A nanobody against an ester cyclase

The nanobody covers a patch of ester cyclase made mostly of loops, together with the end of a helix and a little strand. This surface offers hydrophobic side chains, polar and charged groups, and exposed backbone.

Target sequence: MSTANNKRLMKRFVEFINTSSEVLSKELIATEAKFFVPGQKEPLEGPTGYLNIINMMRSGFSDIQWELEDMVAEDNQIAARFTMRGTHDGLFFNVPATFRTIEVKAVNFYKFYNDQIIEEFGQPDLLNLLQQIGALPSMN

Starting nanobody: QVQLQESGGGLVQAGGSLRLSCAASGSISSFDQAGWYRQAPGKQREFVAISKDGENYYAGSVKGRFTISRDNAKNTVYLQMNSLEPEDTAVYYCNVRLGGQPYWGQGTQVTVSA

Predicted starting complex, target first:
């Protein structure tokens, strides 16, 4: 697949994650896809696995939105930068709602095969997130 | 769609007790997360108590005085409020979450007189 096509798929993927569309999840995500998230030993799998990642975020931030800032494509891979914005309105990492807003960066790597995502390694700035909601002290 | 109906609010003297109920309507059998929040006049809405995955969480100001519980058969969440203080005066809102989507009740007034 061309890098231009993979970039188009990434824009549709952003629509998927911002809408939690089950239709787009099955269209864009391979059944055997693996999603590696911080703090978990085993990857989440397939369209249901990614929906679970989104739902975990929405359990603490019901209005969360991802803004795609930039991406670099080579071969079957894309490195993408995101900004995540939301309001802490639910329980997240055992931290009860503070109603503070967050603005947090993330860098994720994606692999594609047959017009579908087969892998994601995600690195959201969880330290900054936890500091913004007051779960960690300001360190200095 | 989830519809929530709170009841059990009212006027009570300091040191008294109230029990709030939140009945969910529709086709819900169980919530991912259920809880109570409150908002005093001129203040931001704040967390009071949450029930999630068999664990209960409480704001520091109410811990030991308030108890959240659930009756899954009735799709009802309760808040038992004991040793009420004037600072507990607020509108209390029930909230449930289903697939990360929050649903809010209309609120019930609790007024604690000195």

Residues are numbered sequentially along each chain, not by an antibody scheme. All structures and effects here are computed, so each verdict comes from a predicted interface rather than an experiment. Every variant is made from the best design so far, called the reference, and compared with it.

The first variant carries G99S in the binder's CDR3, where the glycine only grazes target N55. After this mutation, predicted affinity is about the same, and the reference stands. Serine also just brushes N55, so its hydroxyl appears to add little.

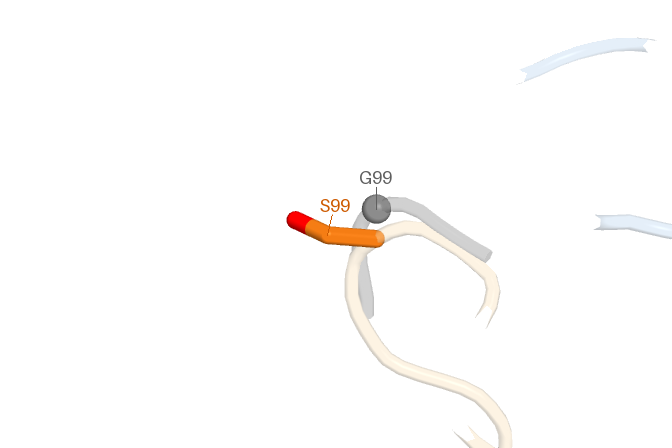
G99S, with the old side chain gray and the new orange; target residues, blue in close-ups, are too distant to be drawn here. Throughout, dashed lines are the polar contacts of just the one model drawn; the text goes by what most predictions agree on, which may be fewer bonds.

K52L replaces a CDR2 lysine that rests against target L91. Summed up briefly, its predicted effect is much worse binding, and lysine stays. The complex cannot be modelled with confidence, so contacts do not explain why a hydrophobic residue fares poorly beside a hydrophobic partner.

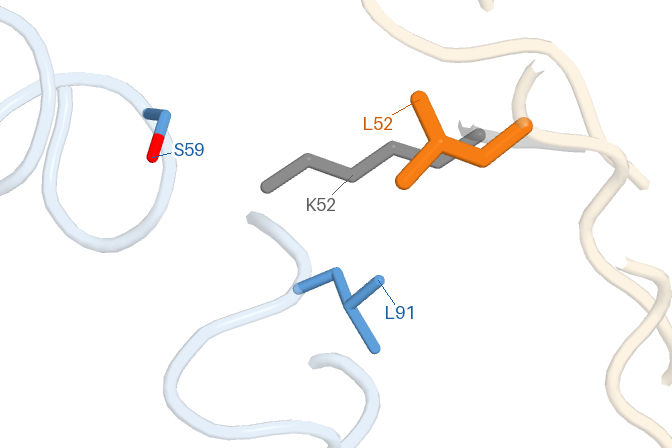
K52L, shown with target S59 and L91.

R97G removes a CDR3 arginine that forms a salt bridge with target D89, lies against S59 and D89, and hydrogen-bonds to the target backbone at R58, S59 and D89. The mutation is worth a look because it severely impairs predicted binding, and it is dropped. No reliable pose emerges. Glycine has neither the charge nor the side-chain hydrogen-bond donors of arginine, so an anchor is probably lost.

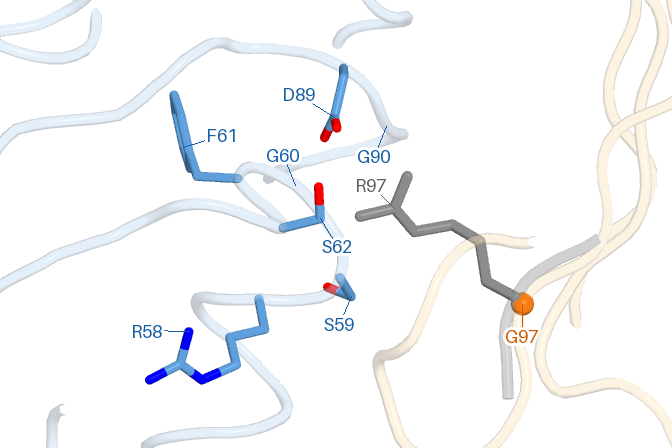
R97G laid onto the reference pose, with target residues including R58, S59 and D89.

K52S puts a small polar residue in place of the binder lysine lying against target L91. When it is introduced, the complex is predicted to be tighter, and this variant becomes the reference. Serine hardly reaches L91, but binder R97 gains contact with target G90. A small side chain may let the surfaces settle together in a way that lysine and leucine do not.

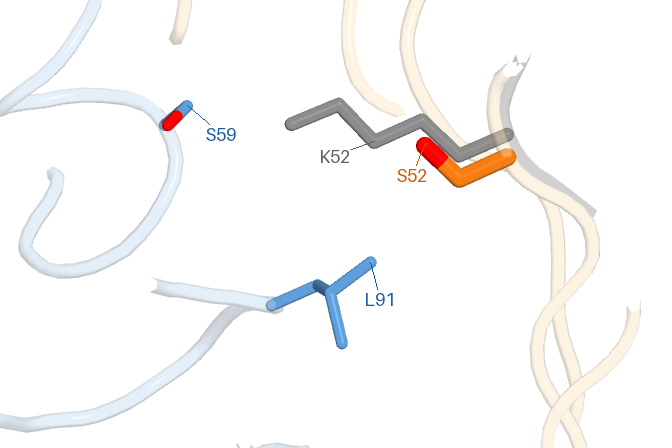
K52S, shown with target S59 and L91.

Y57L changes a CDR2 tyrosine that packs against target L91 and N94 and hydrogen-bonds to N94. With this mutation, the nanobody ends up with weaker predicted binding, so tyrosine is retained. Leucine only skims both residues and makes no hydrogen bond, which suggests that hydrophobicity alone cannot replace the ring and its hydroxyl.

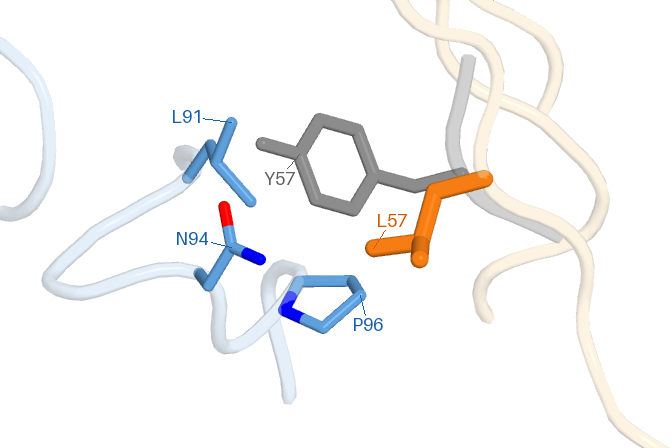
Y57L, shown with target L91, N94 and P96.

Here R97Y is examined, replacing the binder arginine that pairs with target D89, bonds to the nearby backbone and now meets G90. Predicted binding is greatly diminished, and the reference is unchanged. The variant has no dependable pose. Tyrosine supplies bulk, but one neutral hydroxyl is probably a poor substitute for a charged group that donates hydrogen bonds in several directions.

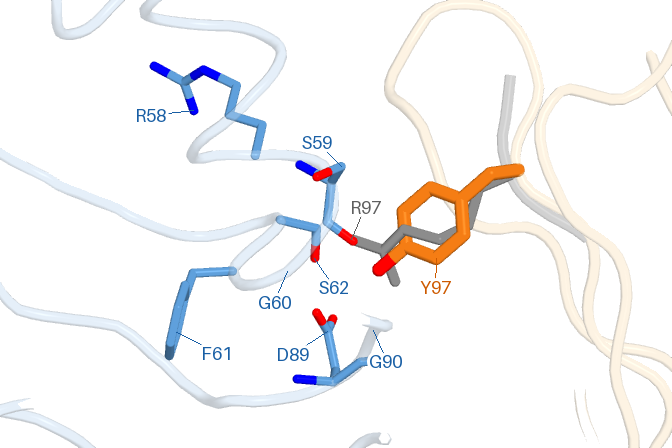
R97Y laid onto the reference pose, with target residues including R58, S59, D89 and G90.

G100D adds an acidic side chain to a CDR3 glycine that lightly touches target R58, S59 and S62. After the mutation, predicted affinity is far lower, and glycine stays. The binder's placement becomes uncertain. Although target R58 is positively charged, there may be too little room here for aspartate, or the loop may need the backbone freedom of glycine.

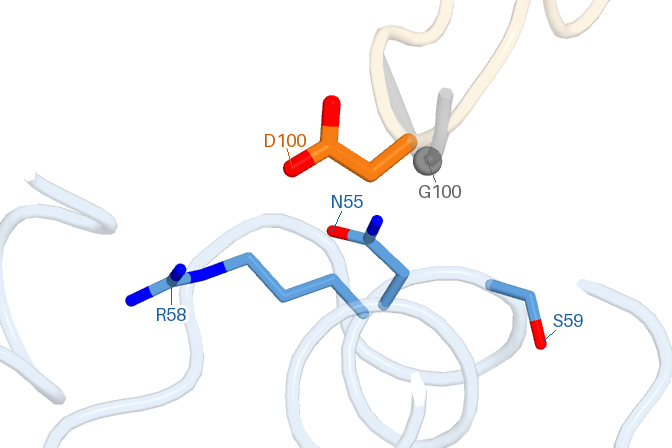
G100D, shown with target N55, R58 and S59.

Y57N substitutes a short amide for the binder tyrosine that spans target L91 and N94. In short, the prediction is far worse, and the variant is set aside. No trustworthy arrangement is found. Asparagine can form hydrogen bonds, but it probably lacks the reach and packing surface of tyrosine.

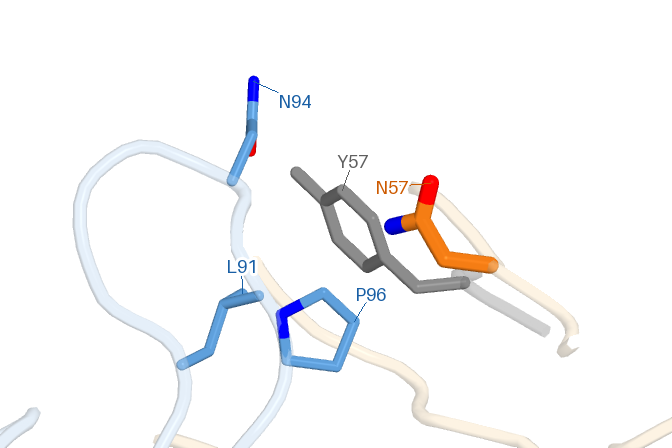
Y57N, shown with target L91, N94 and P96.

Y57R exchanges the same tyrosine, with its hold on target L91 and N94, for a long, charged residue. It merits attention because it impairs predicted binding, and it is not kept. Arginine preserves both the packing and the hydrogen bond at N94 but gives up L91. The advantage of tyrosine seems to lie in engaging both at once.

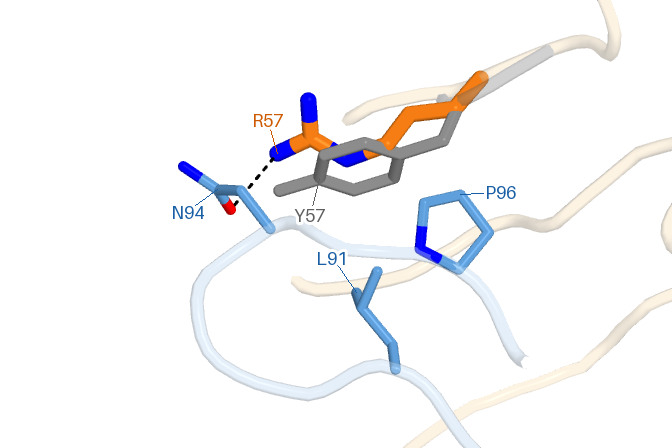
Y57R, shown with target L91, N94 and P96.

G100V places a branched hydrophobic group where the binder's glycine grazes target R58, S59 and S62. When it is introduced, the modelled complex is much weaker, and the reference holds. Valine packs against target N55, R58 and S59, yet binder Q33 loses a hydrogen bond to the backbone of target S59. The added bulk may wedge the surfaces apart, gaining local contact at the expense of overall fit.

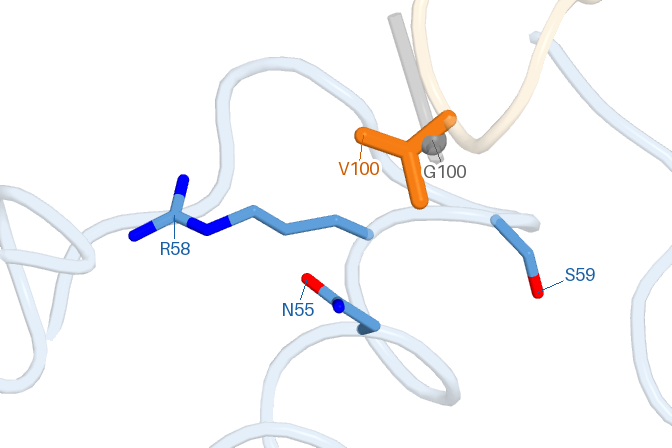
G100V, shown with target N55, R58 and S59.

G100I puts isoleucine at that same glycine, on the fringe of target R58, S59 and S62. As for this mutation, the nanobody is expected to bind far worse, and it is discarded. There is no reliable pose to inspect, but crowding or loop strain would fit the aspartate and valine results too.

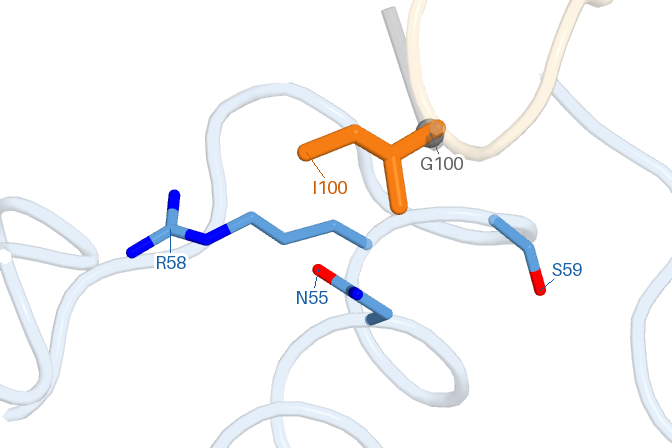
G100I, shown with target N55, R58 and S59.

Here G99S is examined again, now alongside K52S, with the binder's glycine still in faint contact with target N55. Predicted binding is essentially unaffected, and the mutation is not carried forward. Serine keeps the same marginal contact, apparently neither helping nor obstructing.

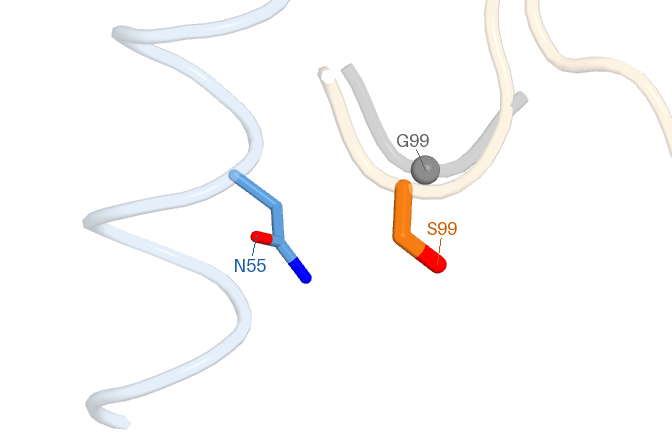
G99S, shown with target N55.

G100R brings a long, positive side chain to the binder glycine that skims target R58, S59 and S62. After this change, computed affinity is much lower, and glycine remains. The pose is unresolved. Repulsion from target R58 could contribute, but similar losses with acidic and hydrophobic residues point to size or backbone shape as the common cause.

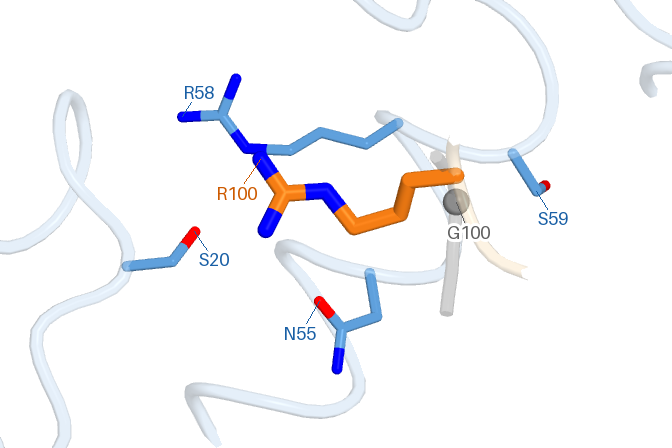
G100R, shown with target S20, N55, R58 and S59.

R97Q trades the binder arginine, which engages target D89, G90 and the backbone of R58 and S59, for a neutral amide. Put simply, predicted binding is far worse, and arginine is kept. The complex again lacks a confident model. Glutamine can donate hydrogen bonds, so its loss, with those of glycine and tyrosine, suggests that the site calls for length, charge and donors together.

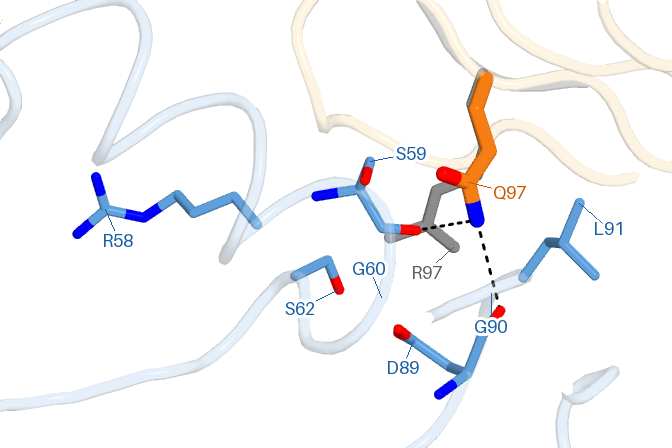
R97Q, shown with target residues including R58, S59, D89 and G90.

Y57P installs proline where the binder tyrosine covers target L91 and bonds to N94. The mutation is of interest because it sharply weakens predicted binding, and it is rejected. No clear pose results. Proline offers neither the aromatic surface nor the hydroxyl, and its constrained backbone may also distort CDR2.

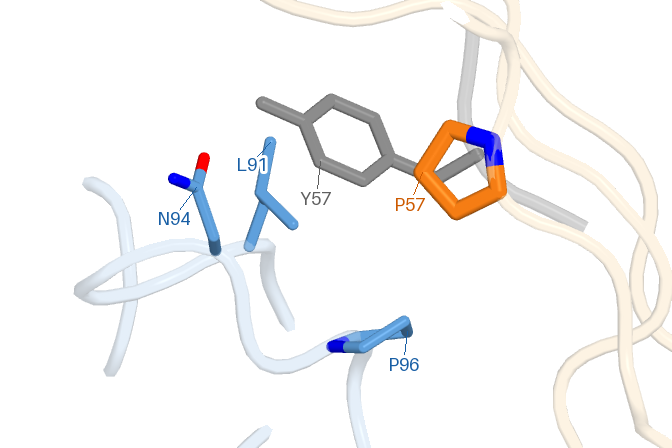
Y57P, shown with target L91, N94 and P96.

I50L alters a CDR2 isoleucine that only just reaches target L91 and P96. When it is introduced, the predicted complex is tighter, and the variant becomes the reference, carrying K52S with it. The new leucine packs against L91. Since the two residues are isomers, the gain probably comes from shape, with the branch point one carbon farther from the backbone.

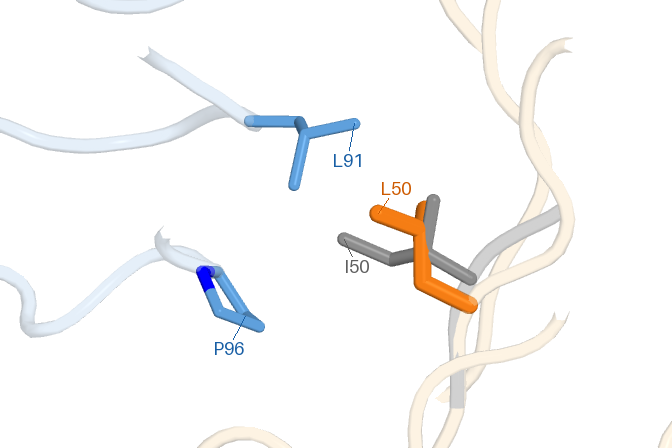
I50L, shown with target L91 and P96.

A34M enlarges a CDR1 alanine that has no consistent contact with the target. As for this variant, it is predicted to bind about as well as before, and alanine is retained. Methionine makes no lasting contact either, which likely accounts for the indifference.

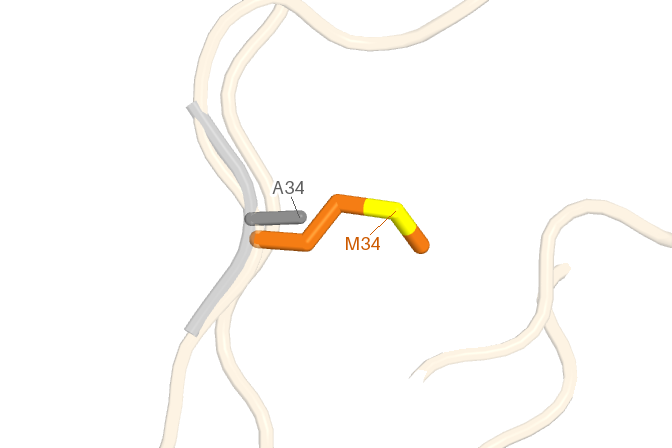
A34M, with no target residue near enough to be drawn.

The best design overall is I50L/K52S. It is predicted to bind far better than the starting nanobody, although its interface is modelled with only moderate confidence.

Final nanobody: QVQLQESGGGLVQAGGSLRLSCAASGSISSFDQAGWYRQAPGKQREFVALSSDGENYYAGSVKGRFTISRDNAKNTVYLQMNSLEPEDTAVYYCNVRLGGQPYWGQGTQVTVSA

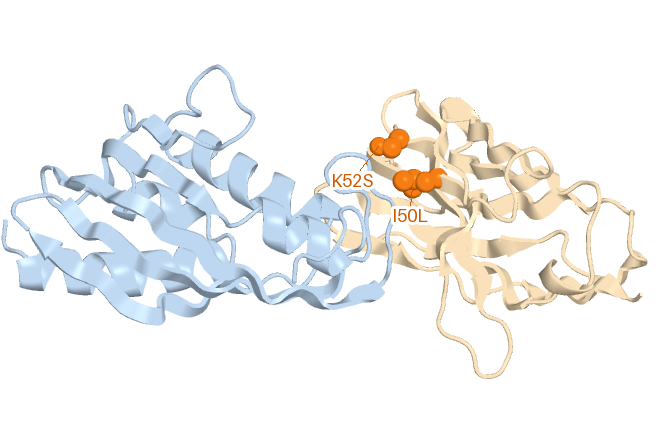
The whole final complex, with the target pale blue, the binder pale orange and the I50L/K52S side chains as orange spheres.

For this target, the predictions favor a polar anchor combined with well-fitted hydrophobic packing. The anchor is arginine at binder position 97, which pairs with target D89 and bonds to the target backbone at R58, S59 and D89. Binder Q33 adds hydrogen bonds to the backbone of target S59 and L91. Around target L91, the preferred binder residues are leucine at 50, a small serine at 52 and tyrosine at 57, which also bonds to target N94 and meets P96. Further contacts, untested by mutation, place binder Y37, R45 and W104 against target F99, binder F47 against target P96, and binder P102 against target S62.

The predictions also favor glycine at binder position 100, and are indifferent to serine at 99 or methionine at 34. They argue against replacing binder R97 or Y57, putting leucine at 52, or adding charged or bulky side chains at 100.